# A minibinder against a DksA/TraR-type zinc finger protein

The target was a zinc finger DksA/TraR C4-type domain-containing protein from Bdellovibrionota.

Target sequence: MSVMNKHFDNDFIVQQKNRLLEMRREVMNKIHAQDKEDIAVPPEEMIEEGDIAQTFLNQELSFELRERELRRLREIDAALAKIDDGTYGICEETDEPISRKRLEKMPWTRLSIQAAEQEERDGRQYVGNQRAG

Starting minibinder: SEERERITRLLEAIAAELPRVEDPMLRRRIAPRRDTAAWVVRNIKGLSARLLLQIRRFLQLMLRAARQQIAESAARRRRRARSGGRGGRRARR

Co-folded model of the target and the binder:
């Protein structure tokens, strides 16, 4: 009984791996395009002397898309690593399989929809592919 | 490079300060972004100097926000200790 959890057949895992690789390519292309644009960088005195709360909020709003792309890349790579070690599709909080429907919609997810909603209600720290945050 | 080294030190400083931040909303804003930045710098090669500077500035803001909250909490404790510490501690308990 050395067989790992086999909640999903090999055809599905190959499908999801191919989708994750394609999504990875698309995210990398966006990051490279953004990297070559003239992007405003807040001056050091704004960092050191300005209203930190307001400046932090303004920077969050200004760079949200870039942060989202970088965060998505991390989530994709974590899911690919799980495919390599045989744990893809298992909810990190409950150790039960994530629904196929959810994995088809969000190939990079680490939590069942119920576990993700519970984590949000509890106010627990969210950290990409980490269980508690 | 010097920018990557500066970023690494900022990531370490944020990780050290984050548990001391008492405001859970601030921790929730900082932790996932610190983790993403750490992953990006470790795993994505060829980032421009401008993008690395943007990452560094954002991390500088995170660290200063964390330290400001920690200092406010510490100042509150010191005021409480001065005003009530002598009375509370010396007045029998």
């Amino acid at each position: 009984m050395s067989v790992m959890n086999k909640h999903f057949d090999n055809d599905f895992i190959v499908q999801q791996k191919n989708r994750l690789l394609e999504m990875r390519r698309e995210v990398m292309n966006k990051i490279h395009a953004q990297d070559k644009e003239d992007i405003a960088v807040p001056p050091e005195e704004m960092i050191e002397e300005g209203d930190i709360a307001q400046t932090f909020l303004n920077q969050e709003l200004s760079f949200e898309l870039r942060e989202r792309e970088l965060r998505r890349l991390r989530e994709i790579d974590a899911a690919l690593a799980k495919i390599d070690d045989g744990t893809y599709g298992i909810c990190e909080e409950t150790d039960e399989p994530i629904s196929r429907k959810r994995l088809e919609k969000m190939p990079w997810t680490r939590l069942s929809i119920q576990a993700a909603e519970q984590e949000e209600r509890d106010g627990r720290q969210y950290v990409g592919n980490q269980r508690a945050g | 490079s010097e920018e990557r080294e500066r970023i690494t030190r900022l990531l370490e400083a944020i990780a050290a300060e984050l548990p001391r931040v008492e405001d859970p909303m601030l921790r929730r804003r900082i932790a996932p972004r610190r983790d993403t930045a750490a992953w990006v710098v470790r795993n994505i090669k060829g980032l421009s100097a401008r993008l690395l500077l943007q990452i560094r500035r954002f991390l500088q803001l995170m660290l200063r926000a964390a330290r400001q909250q920690i200092a406010e909490s510490a100042a509150r404790r010191r005021r409480r200790a001065r005003s009530g510490g002598r009375g509370g501690r010396r007045a029998r308990r």

Every structure and every effect on binding described here came from computation, not experiment.

## The binder's second and third helices

The first variant changed L to E at position 26, in binder helix 2. The starting design could not be placed reliably on the target, so the leucine had no known partners. With glutamate, the binder was predicted to hold the target more loosely. It also lacked a reliable placement, leaving no contacts to explain the drop.

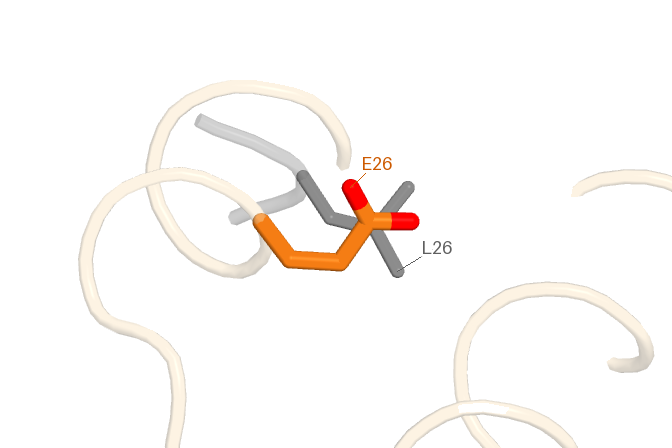
L to E at position 26, with the old binder laid onto the new pose, the old side chain gray and the new one orange; target residues, blue in close-ups, are too distant to appear. In every panel, a dashed line is a polar contact in that particular model; only those that persist from model to model count as bonds in the text.

The T to E variant at position 36, also in helix 2, was predicted to bind about as well as the starting design. Its position on the target remained uncertain, and the mutation was not kept.

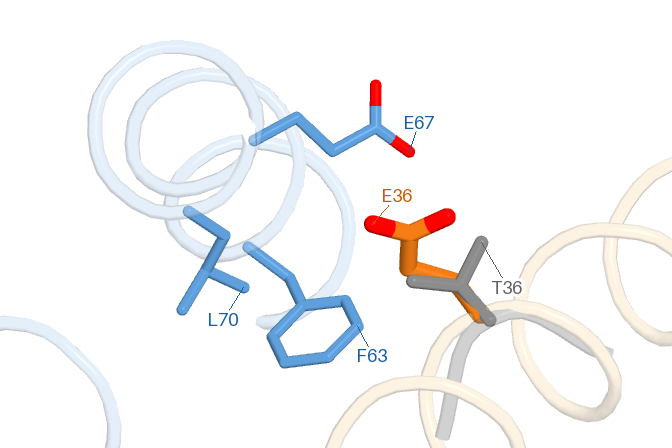
T to E at position 36 near target F63, E67 and L70, with the old binder laid onto the new pose.

Next came P to I at position 32, in the same helix. Of the parent sequence and this variant, the better predicted binder was the parent. Replacing proline often steadies a helix, but no dependable complex emerged to show why it was unhelpful here.

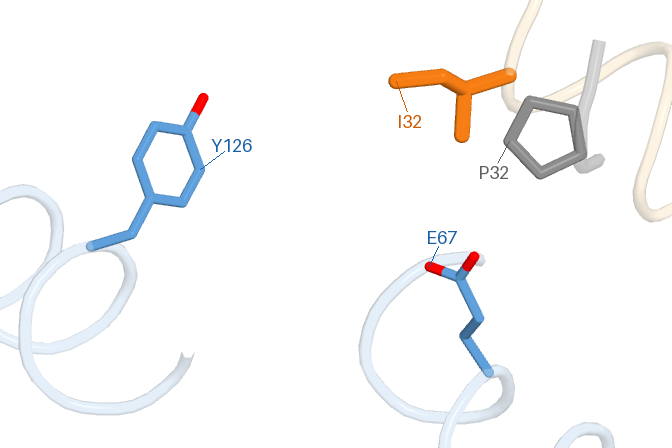
P to I at position 32, with target E67 and Y126.

A double variant combined L to S at position 26 with L to I at position 61, in helix 3. By the prediction, the pair probably impaired binding. The placement stayed unresolved. Both polar replacements of binder L26 had now accompanied a decline, although this one could have come from position 61.

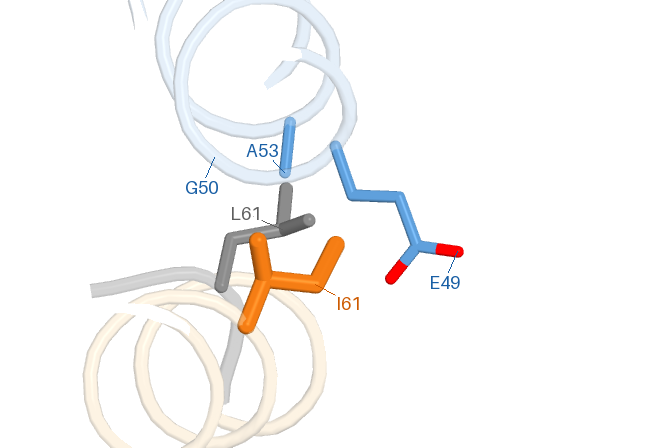
L to I at position 61 near target E49, G50 and A53, with the old binder laid onto the new pose.

R to Y at position 64 exchanged a flexible, positive side chain in helix 3 for an aromatic one. The change hurt predicted binding. Neither residue had trustworthy contacts from which to infer a cause.

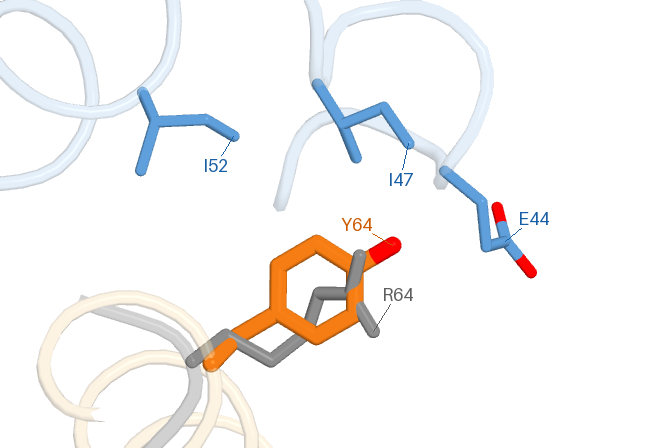
R to Y at position 64 near target E44, I47 and I52, with the old binder laid onto the new pose.

V to I at position 40 and F to S at position 58 enlarged a side chain in helix 2 and removed a ring from helix 3. Together they seemed to do nothing to computed binding. There was still no settled complex, and the starting design remained the parent sequence.

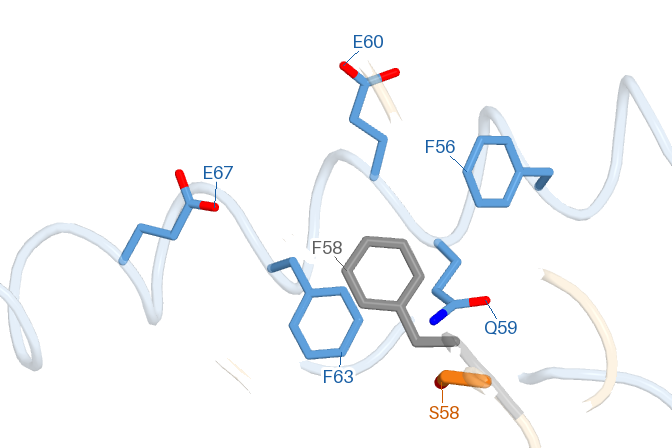
F to S at position 58, with target F56, Q59, E60, F63 and E67.

## Around target F63 and I31

A to L at position 37 replaced a small helix 2 residue that had no assignable contacts. This binder was predicted to grip the target more tightly and became the parent sequence. It now adopted a well-defined position, with L37 resting against target F63. The larger hydrophobic side chain plausibly reached an aromatic surface that alanine could not, helping one arrangement prevail.

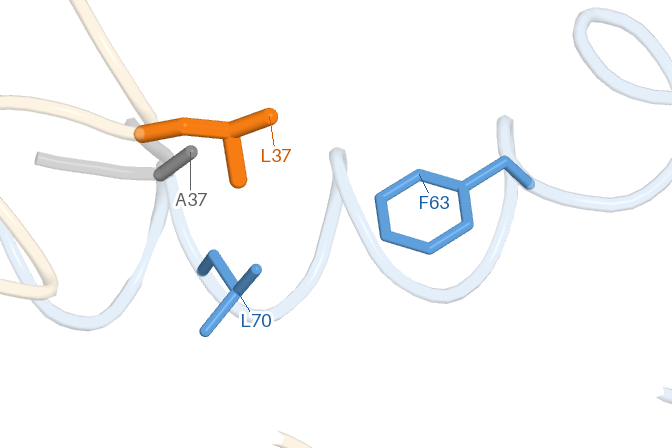
A to L at position 37, with target F63 and L70.

L to A at position 51 shortened a helix 3 residue that only grazed target I31 and D35. The variant was predicted to bind far worse and was dropped. The defined placement disappeared, a larger effect than such light contacts would explain. The leucine's bulk may have supported the binder's own packing as well as the edge of the interface.

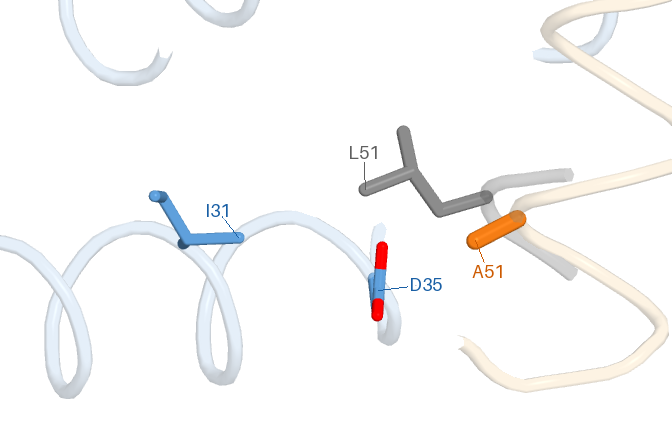
L to A at position 51, with target I31 and D35.

Three mutations then came together: R to F at position 33, L to Y at position 51 and Q to E at position 54. Binder R33 had formed salt bridges with target E60 and E67, while L51 brushed target I31 and D35. Binder Q54 had touched target A40 and hydrogen-bonded to the backbone of target V41. Between parent and variant, the prediction favored the variant, and all three mutations were carried forward.

Binder F33 lay against target E60, F63 and E67, Y51 against target I31, and E54 against target I39 and A40. Binder L37 lost its contact with target F63, so the new phenylalanine may have taken over that role, covering both the aromatic ring and the carbon stems of the flanking glutamates. Tyrosine also appeared to fill its site better, but the gain could not be assigned to any one mutation.

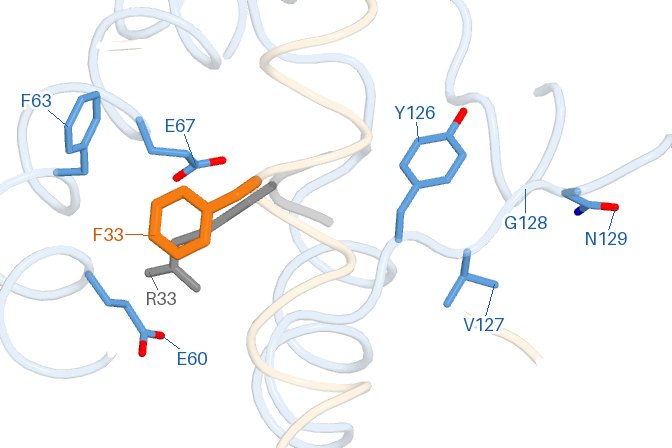
R to F at position 33, with target E60, F63, E67 and Y126 through N129.

The next variant made F to M at position 33 and E to D at position 54. The phenylalanine had covered target E60, F63 and E67, and the glutamate had met target I39 and A40. According to the calculation, the pair probably impaired binding severely, and the parent sequence stood.

Binder M33 retained target F63 and E67 but not E60, while D54 traded its packing for a salt bridge with target R66. Elsewhere, binder R29 and I30 picked up target L57 and F56, respectively, and binder T36 left target L70. The new contacts apparently could not replace what a flat ring, a longer acidic side chain, or both had supplied.

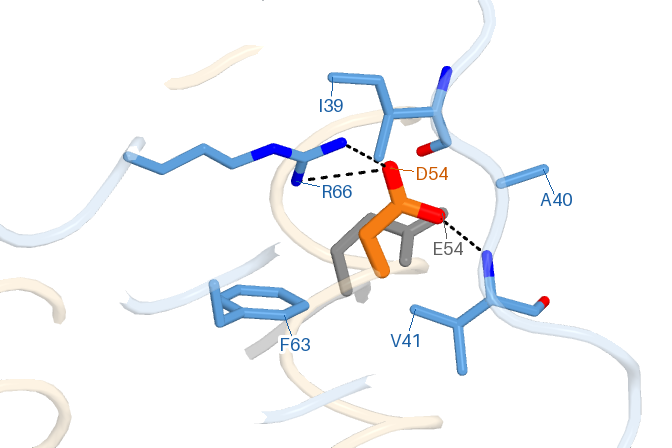
E to D at position 54, with target I39, A40, V41, F63 and R66.

## The loops of binder and target

I to V at position 44 trimmed a residue in the loop between binder helices 2 and 3, where it touched target M28 and L73. The change helped predicted binding and entered the parent sequence. Valine kept the same partners, while binder R50 gained packing against target I39 and binder Q60 against target E44. Losing a methyl group may have let helix 3 settle closer to the target.

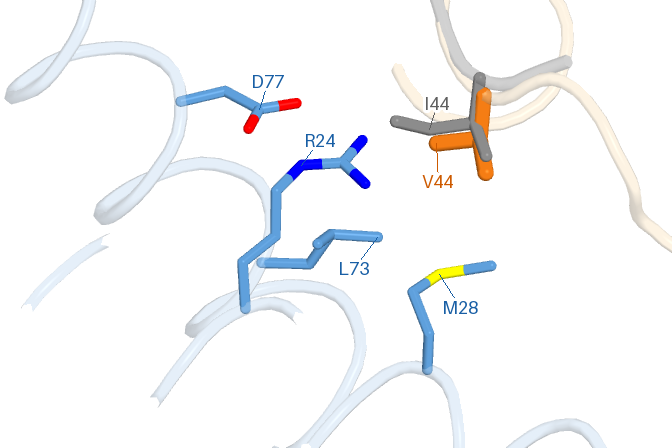
I to V at position 44, with target R24, M28, L73 and D77.

R to Q at position 50 altered a residue that hydrogen-bonded to the backbone of target D35 and E37 and lay along target D35, D38 and I39. The mutation seemed to hurt modelled binding and was set aside.

Glutamine only skimmed target D35. Binder E54 lost target I39 and a salt bridge it had by then formed with target R66, although it gained a hydrogen bond to the backbone of target V41. Binder Y51 added contacts with target D35 and R66. Arginine's reach and positive charge likely suited this acidic stretch better than a shorter, neutral amide did.

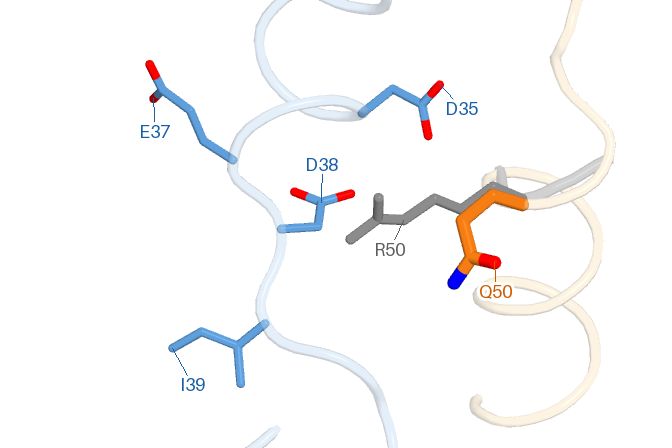
R to Q at position 50, with target D35, E37, D38 and I39.

Two turns along helix 3 came R to F at position 57. This arginine had hydrogen-bonded to the backbone of target V41 and leaned on target V41 and P43. The resulting binder was expected to hold the target more loosely and was not retained.

The ring instead met target I47 and Q59, and binder I55 reached target F63. However, binder E54 lost target I39, binder Q60 lost its packing against target E44, and binder R64 lost its hydrogen bond to that residue's backbone. Phenylalanine's side chain cannot donate a hydrogen bond, and releasing target V41 probably disturbed the neighboring contacts along the loop.

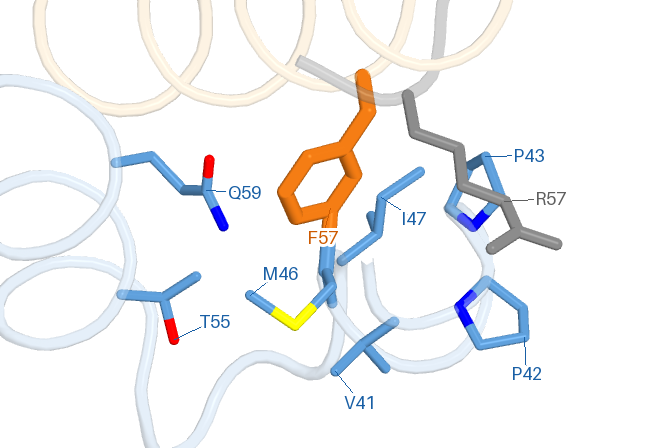
R to F at position 57, with target V41, P43, I47 and Q59 among the residues drawn.

## Along the target's helical face from I52 to L70

Another triple variant carried L to E at position 26, F to M at position 33 and R to N at position 64. In the parent, L26 touched target F56, and F33 spanned target E60, F63, E64 and E67. Binder R64 lay against target E44, I47 and I52, hydrogen-bonded to the backbone of the first two, and formed a salt bridge with target E49. The variant bound far worse in the prediction and was discarded.

Neither E26 nor N64 on the binder kept a consistent target contact, and M33 held only target E67. Binder R29 also came away from target E60, while R50 and R57 lost their hydrogen bonds to target E37 and V41. Each mutation offered a plausible cause: a charge beside an aromatic ring, a narrower packing surface, or a side chain too short to reach the loop. Their shares could not be separated.

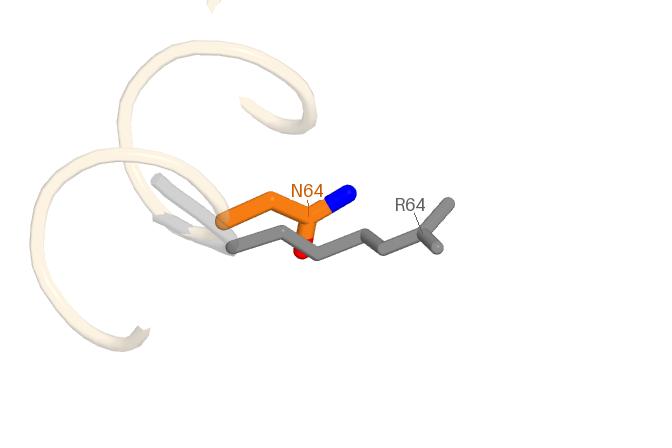
R to N at position 64, with the old binder laid onto the new pose and no target residue near enough to draw.

R to Q at position 34 was paired with V to A at position 40. The arginine had no persistent target partner, and the valine sat against target L70. Of the two sequences, the better computed binder was the variant, which became the parent.

Binder Q34 likewise made no lasting contact, and binder A40 still met target L70. Binder L61 gained target I52 and lost Q59, while binder W39 lost target D77. Alanine may have allowed a closer fit between helices, or glutamine may have eased charge repulsion in this arginine-rich binder. The contacts did not settle which mattered.

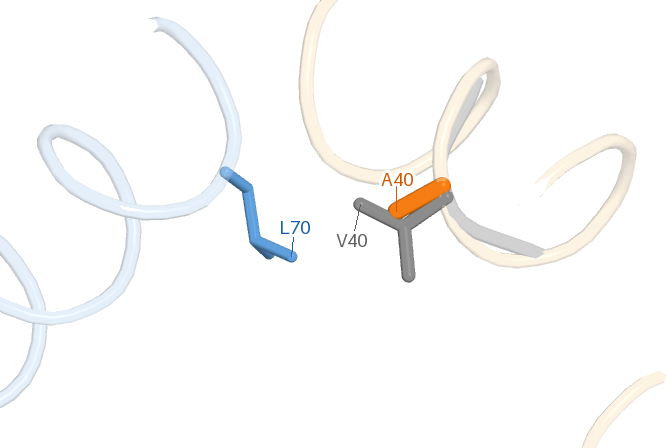
V to A at position 40, with target L70.

In helix 3, a variant combined Y to L at position 51, F to M at position 58 and L to I at position 61. The tyrosine had touched target I31; the phenylalanine, target F56, Q59, E60 and F63; and the leucine, target I47, I52, T55 and F56. Judging by the model, these mutations probably weakened binding greatly, and none was kept.

The binder no longer had a reliable placement. All three replacements were hydrophobic, suggesting that shape mattered too. Leucine at position 51 had supported a defined complex earlier, which cast some suspicion on positions 58 and 61 without isolating either.

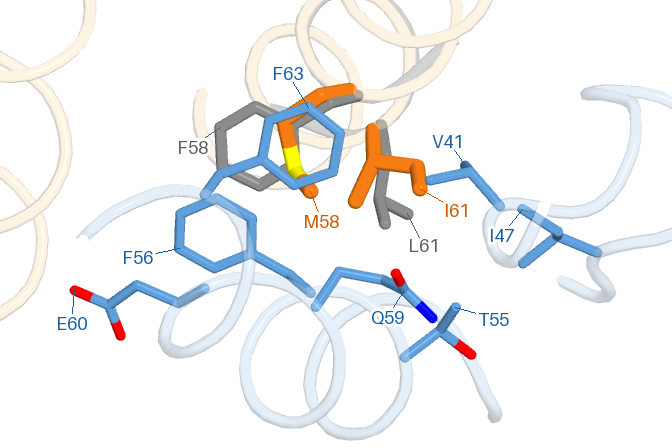
F to M at position 58 and L to I at position 61, laid onto the parent's pose near target I47, T55, F56, Q59 and F63.

A to K at position 40 put a long, charged side chain where alanine had met target L70. The change seemed to hurt predicted binding badly and was rejected. No dependable complex remained, probably because lysine was too large and too costly to bury against the target leucine. Isoleucine had been tolerated here, but only alongside another mutation and before the binder had a defined placement.

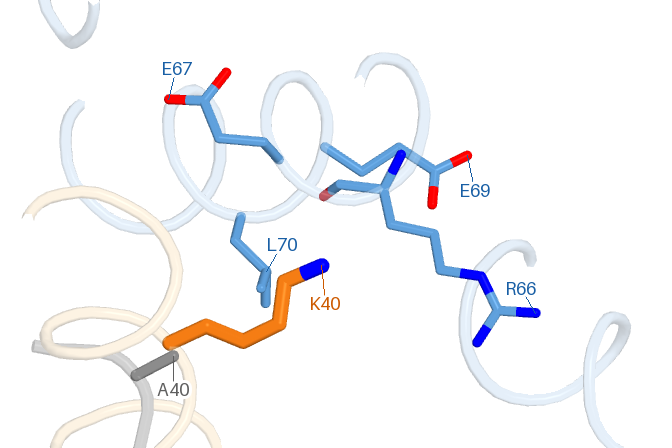
A to K at position 40, laid onto the parent's pose near target R66, E67, E69 and L70.

## The interface as a whole

The best design was predicted to bind far better than the start, with a confidently modelled interface. It carried R to F at position 33, R to Q at 34, A to L at 37, V to A at 40, I to V at 44, L to Y at 51 and Q to E at 54.

Final minibinder: SEERERITRLLEAIAAELPRVEDPMLRRRIAPFQDTLAWAVRNVKGLSARYLLEIRRFLQLMLRAARQQIAESAARRRRRARSGGRGGRRARR

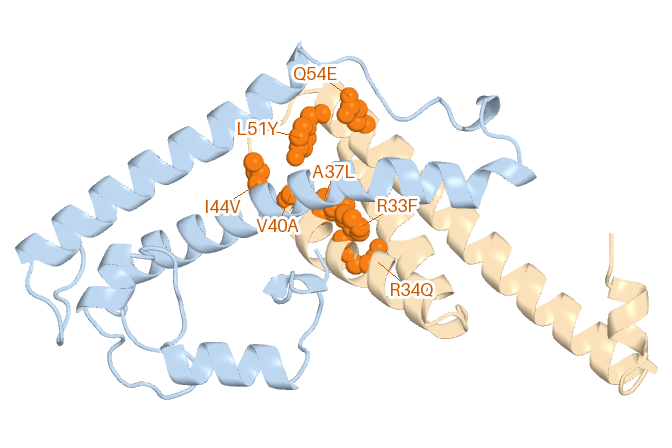
The final complex, with the target pale blue, the binder pale orange and side chains that differ from the start as orange spheres.

The predictions favored a closely fitted hydrophobic face against the target's helices. Binder F33 and F58 supplied rings around target F63, while binder L26, L61, M62 and A65 gathered around target F56. The preferred design had a small side chain at position 40 against target L70, valine at 44 against target M28 and L73, and a bulky residue at 51 beside target I31. Leucine at 37 helped establish the placement, although its direct contact did not persist.

Along the target's acidic stretch from D35 to E49, the predictions favored long hydrogen-bond donors, especially binder R50, R57 and R64, which reached the target backbone. Binder E54 complemented them by touching target I39 and pairing with target R66.

The predictions argued against alanine at binder position 51, lysine at 40, glutamate at 26 and the tested replacements of those arginines. Even conservative exchanges at 33, 54, 58 and 61 fared poorly in combination, suggesting that this target called for the fitting length and shape of side chain as well as the matching chemistry.